Mutations in an antibody Fv designed against a phosphopantetheine attachment site

The target was the phosphopantetheine attachment site from Eubacteriales: MEKQSIIDILTDVKDGIDYENEKNLIDDELLDSFDVVAIVGELDETFDIEITMDDMIPENFNSVDAICALVQKLQEA

The starting Fv, with its heavy chain (HC) and light chain (LC) each numbered sequentially, was: VH: QVQLVQSGAEVKKPGASVKVSCKASGYTFTVYYMHWVRQAPGQGLEWMGYILPLPGKTKYNEKFKGKATMTSDTSASTAYMELSSLRSDDTAVYYCARSAIFYSAFHYWGQGTTVTVSS VL: DIVMTQSPSTLSASVGDRVTITCKASQSISSYLAWYQQKPGKAPKLLISDASKLQSGVPSRFSGSGSGTEFTLTISSLQPDDFATYFCQQTYLSILTFGQGTKLEIK

All structures and binding effects described here were predicted by computation, and none was measured.

The first candidate carried LC p.Ser94Lys in CDR-L3, where the serine hydrogen-bonded to target Asp54 through both its backbone and its side chain. The calculation strongly disfavored it, and the starting design remained the running best. No reliable binding mode emerged. Although lysine complements aspartate in charge, it may have been too long to replace these close bonds.

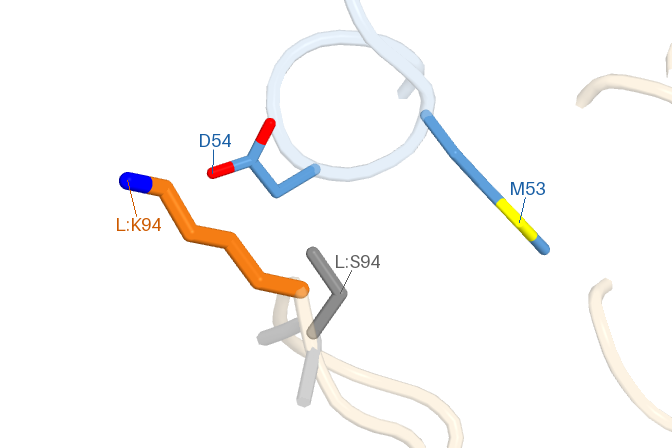
LC p.Ser94Lys beside target Met53 and Asp54, with the old side chain gray, the new one orange and target residues blue. In every panel, a dashed line is a polar contact in that particular model; the text goes by what most predictions agree on, which may be fewer bonds.

LC p.Tyr92Leu replaced a CDR-L3 tyrosine that had no persistent contact with the target. The prediction was essentially unchanged, and the mutation was not kept. Leucine also stayed clear of the target, which probably explained the tolerance, although HC Ile101 gained packing against target Met56, and LC Ser94 against target Met53.

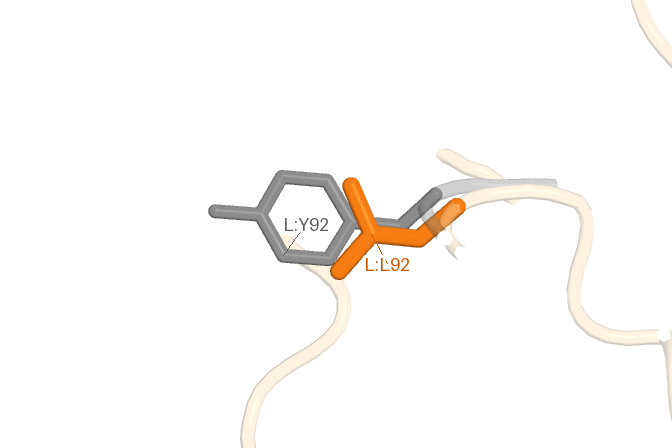
LC p.Tyr92Leu, with no target residue near enough to be drawn.

LC p.Ser94Arg again replaced the serine bonded to target Asp54. The result was a predicted loss, and serine was retained. The complex could not be modelled with confidence. As with lysine, a long basic side chain appeared to be a poor substitute for a small hydroxyl-bearing one.

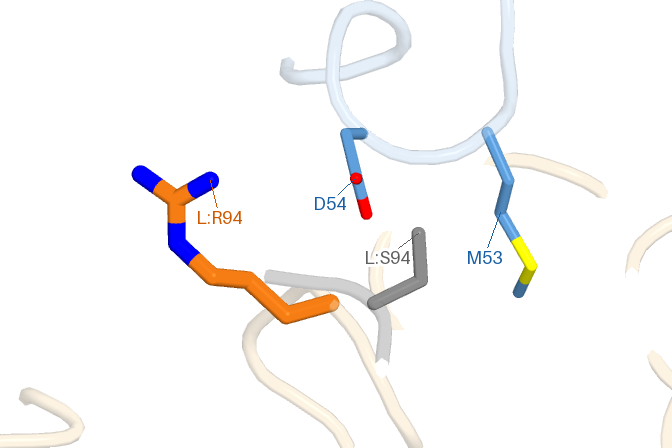
LC p.Ser94Arg beside target Met53 and Asp54.

HC p.Phe102Asn altered a CDR-H3 phenylalanine that lay against target Ile26, Val36, Met56, Ile57, Pro58 and Phe61. This candidate was dropped after a large predicted loss. Its placement on the target was uncertain, plausibly because a small polar amide could not cover so hydrophobic a patch.

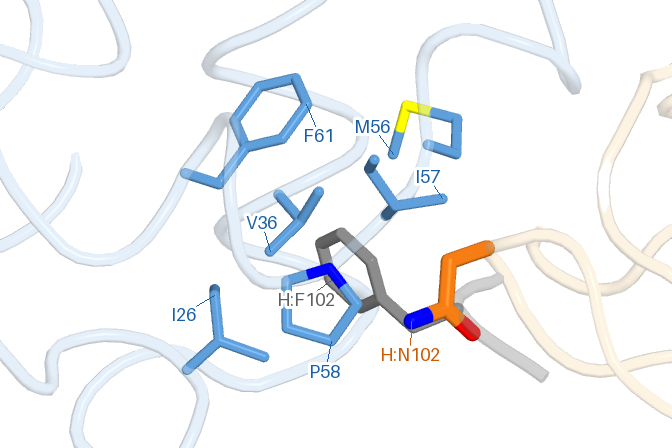
HC p.Phe102Asn laid onto the earlier design's pose, with target Ile26, Val36, Met56, Ile57, Pro58 and Phe61.

In CDR-H2, HC p.Tyr50Asp removed a tyrosine that rested on target Met53 and hydrogen-bonded to its backbone. The mutation was disfavored by the calculation and set aside. No dependable pose was found. Aspartate may have given up the ring's contacts while adding negative charge near an already acidic surface.

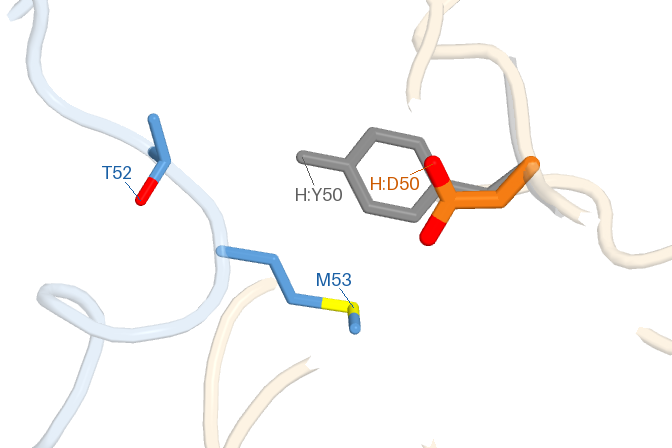
HC p.Tyr50Asp laid onto the earlier design's pose, with target Thr52 and Met53.

HC p.Val31Arg changed a CDR-H1 valine in contact with target Ser33, Phe34 and Val37. The predicted loss was large, and valine stayed. The model gave no well-defined complex, suggesting that this largely nonpolar helix face accommodated a long, charged side chain poorly.

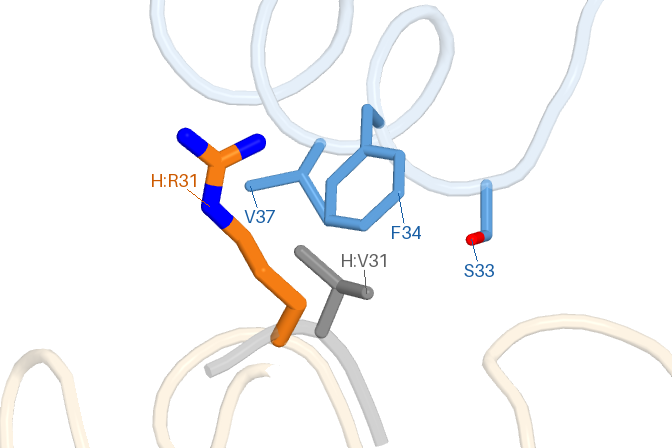
HC p.Val31Arg beside target Ser33, Phe34 and Val37.

LC p.Leu93Asp replaced a CDR-L3 leucine that leaned on target Asp54. The calculation disfavored it, leaving the starting design as the running best. The new carboxylate sat close to that of target Asp54, and repulsion probably outweighed the packing that LC Ser94 gained against the same residue.

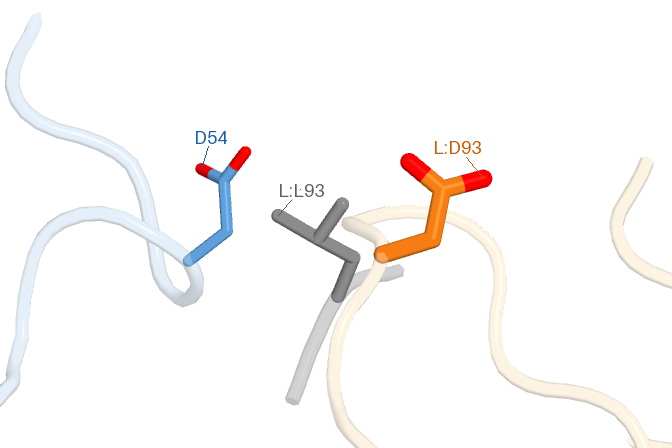
LC p.Leu93Asp beside target Asp54.

HC p.Tyr50Lys exchanged the tyrosine that packed against target Met53 and bonded to its backbone. It produced a predicted gain and became the running best. Lysine only grazed target Met53, and the Fv shifted. HC Tyr32 now met target Ser33, HC Ile101 met target Met56, and LC Tyr32 hydrogen-bonded to target Asp27. Meanwhile HC His35 left target Met53, and HC Lys57 lost its salt bridge to target Asp44 and its bond to the backbone of target Ile51. The benefit may have come from the new pose and from positive charge facing an acidic target, consistent with the loss for aspartate here.

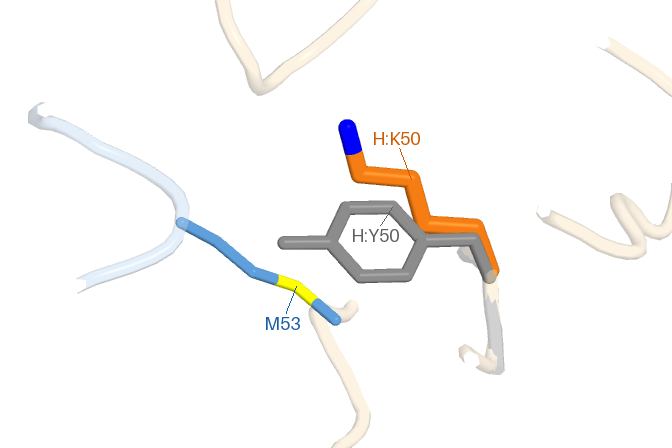
HC p.Tyr50Lys beside target Met53, with the old binder laid onto the new pose.

On this background, HC p.Ile101Val shortened a CDR-H3 residue that touched target Val36 and Met56. The calculation was indifferent, so isoleucine was kept. Valine held target Val36, lost target Met56 and formed a backbone hydrogen bond to target Ser33, as did HC Val31. LC Ser94 also gained contacts with target Met53 and Asp54. These additions may have offset the lost packing.

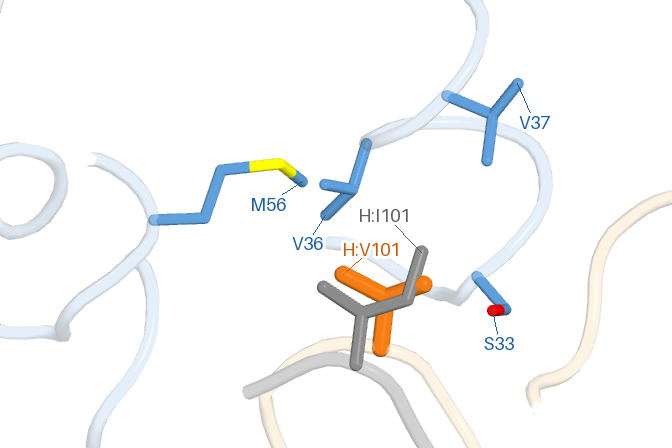
HC p.Ile101Val with target Ser33, Val36, Val37 and Met56.

HC p.Phe102Leu replaced the ring that still covered target Ile26, Val36, Met56, Ile57, Pro58 and Phe61. Favored by the calculation, it joined HC Lys50 in the running best. Leucine kept all these partners except target Pro58, while HC Ile101 traded its packing against target Val36 for a backbone hydrogen bond to target Ser33. A branched aliphatic side chain may have fitted the patch more comfortably while preserving the hydrophobicity that asparagine lacked.

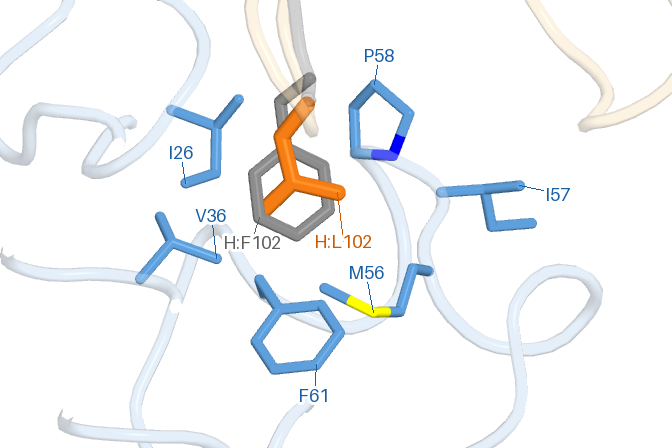
HC p.Phe102Leu with target Ile26, Val36, Met56, Ile57, Pro58 and Phe61.

HC p.Ala100Ser added a hydroxyl to a CDR-H3 residue in marginal contact with target Ser33. The predicted effect was neutral, and alanine was retained. Serine made the same glancing contact, so its hydroxyl apparently added little.

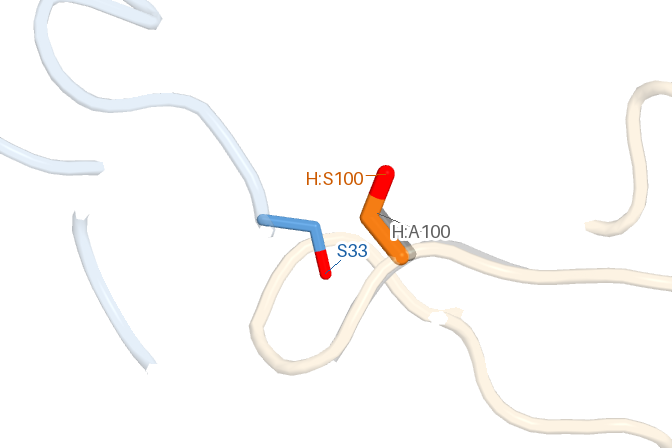
HC p.Ala100Ser beside target Ser33.

HC p.Leu102Val trimmed the leucine seated against target Ile26, Val36, Met56, Ile57 and Phe61. A predicted loss followed, and leucine stayed. Valine picked up target Pro58 but no longer reached target Met56 or Phe61, and was probably too short to fill the patch. Elsewhere, HC Ile101 regained target Val36, and LC Ser94 bonded to target Asp54 instead of the backbone of target Met53.

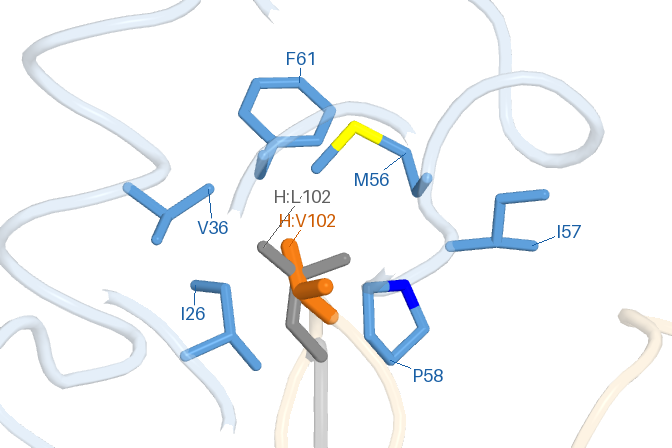
HC p.Leu102Val with target Ile26, Val36, Met56, Ile57, Pro58 and Phe61.

In CDR-L1, LC p.Tyr32Leu removed a tyrosine that hydrogen-bonded to target Asp27 and Asn62 and packed against target Asp27 and Pro58. It was strongly disfavored by the calculation and was not carried forward. Only the contact with target Pro58 survived. The loss likely reflected leucine's shorter reach and lack of a hydroxyl.

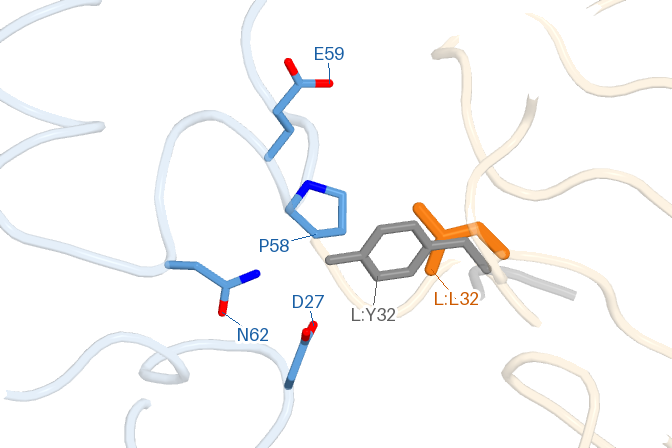
LC p.Tyr32Leu with target Asp27, Pro58, Glu59 and Asn62.

HC p.Lys50Tyr restored the original tyrosine in place of the lysine that skimmed target Met53, now with HC Leu102 present. This gave a large predicted loss, and lysine was kept. The Fv could no longer be placed reliably. Lysine's minimal direct contact did not explain the effect, which pointed instead to charge or overall pose.

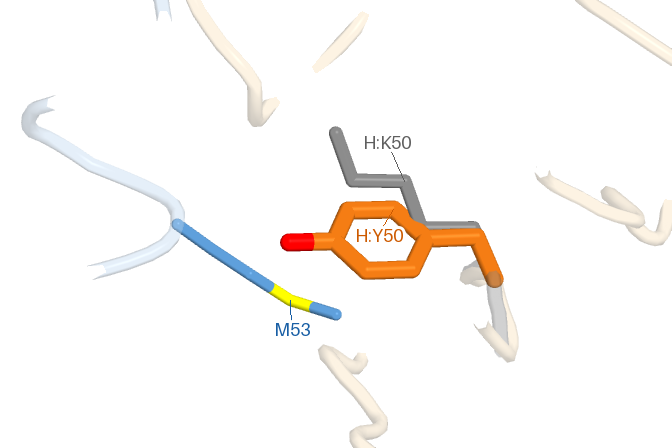
HC p.Lys50Tyr laid onto the earlier design's pose, with target Met53.

HC p.Val31Ile enlarged the CDR-H1 valine, which by then touched target Phe34 and Val37. The calculation favored this candidate, making it the running best. Isoleucine kept both contacts and also reached target Ser33. Fuller nonpolar coverage of the helix, without arginine's charge, probably outweighed two accompanying changes: HC Ile101 lost its backbone bond to target Ser33, and LC Asp50 came near the like-charged target Glu29.

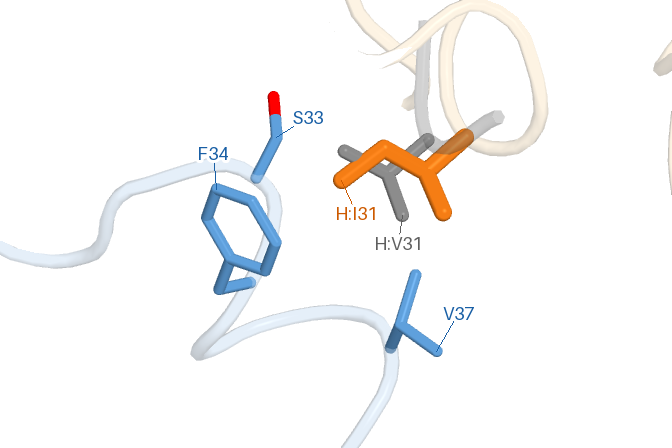
HC p.Val31Ile beside target Ser33, Phe34 and Val37.

The best design overall carried HC p.Val31Ile/p.Tyr50Lys/p.Phe102Leu, with a large predicted gain over the start and a confidently modelled interface. Its sequence was: VH: QVQLVQSGAEVKKPGASVKVSCKASGYTFTIYYMHWVRQAPGQGLEWMGKILPLPGKTKYNEKFKGKATMTSDTSASTAYMELSSLRSDDTAVYYCARSAILYSAFHYWGQGTTVTVSS VL: DIVMTQSPSTLSASVGDRVTITCKASQSISSYLAWYQQKPGKAPKLLISDASKLQSGVPSRFSGSGSGTEFTLTISSLQPDDFATYFCQQTYLSILTFGQGTKLEIK

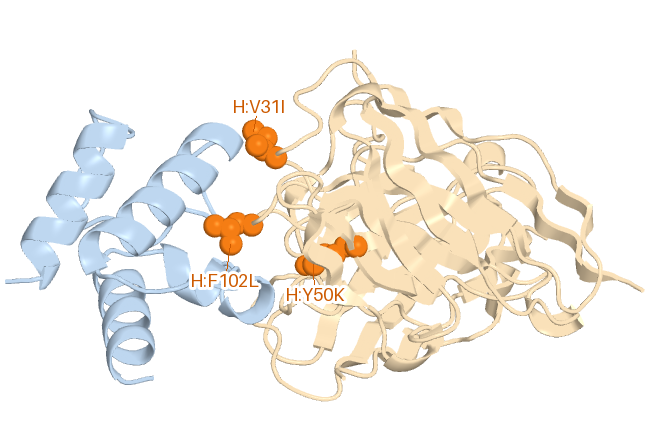
The whole final complex, with the target pale blue, the binder pale orange and side chains that differ from the start as orange spheres.

Taken together, the predictions favored well-sized aliphatic side chains on the target's hydrophobic surfaces: leucine at HC position 102 against target Ile26, Val36, Met56, Ile57 and Phe61, and isoleucine at HC position 31 against target Ser33, Phe34 and Val37. They also favored lysine at HC position 50, tyrosine at LC position 32 to bond with target Asp27 and Asn62, and a small serine at LC position 94 beside target Met53 and Asp54. In the final model, HC Lys57, HC Lys59 and LC Lys53 formed salt bridges with target Glu50, Asp54 and Glu29, respectively, although no candidate tested them.

The target's acidity did not make positive charge welcome everywhere. The predictions argued against long basic residues at LC position 94 and arginine at HC position 31, as well as aspartate at LC position 93, aspartate or tyrosine at HC position 50, leucine at LC position 32, and a polar or undersized side chain at HC position 102.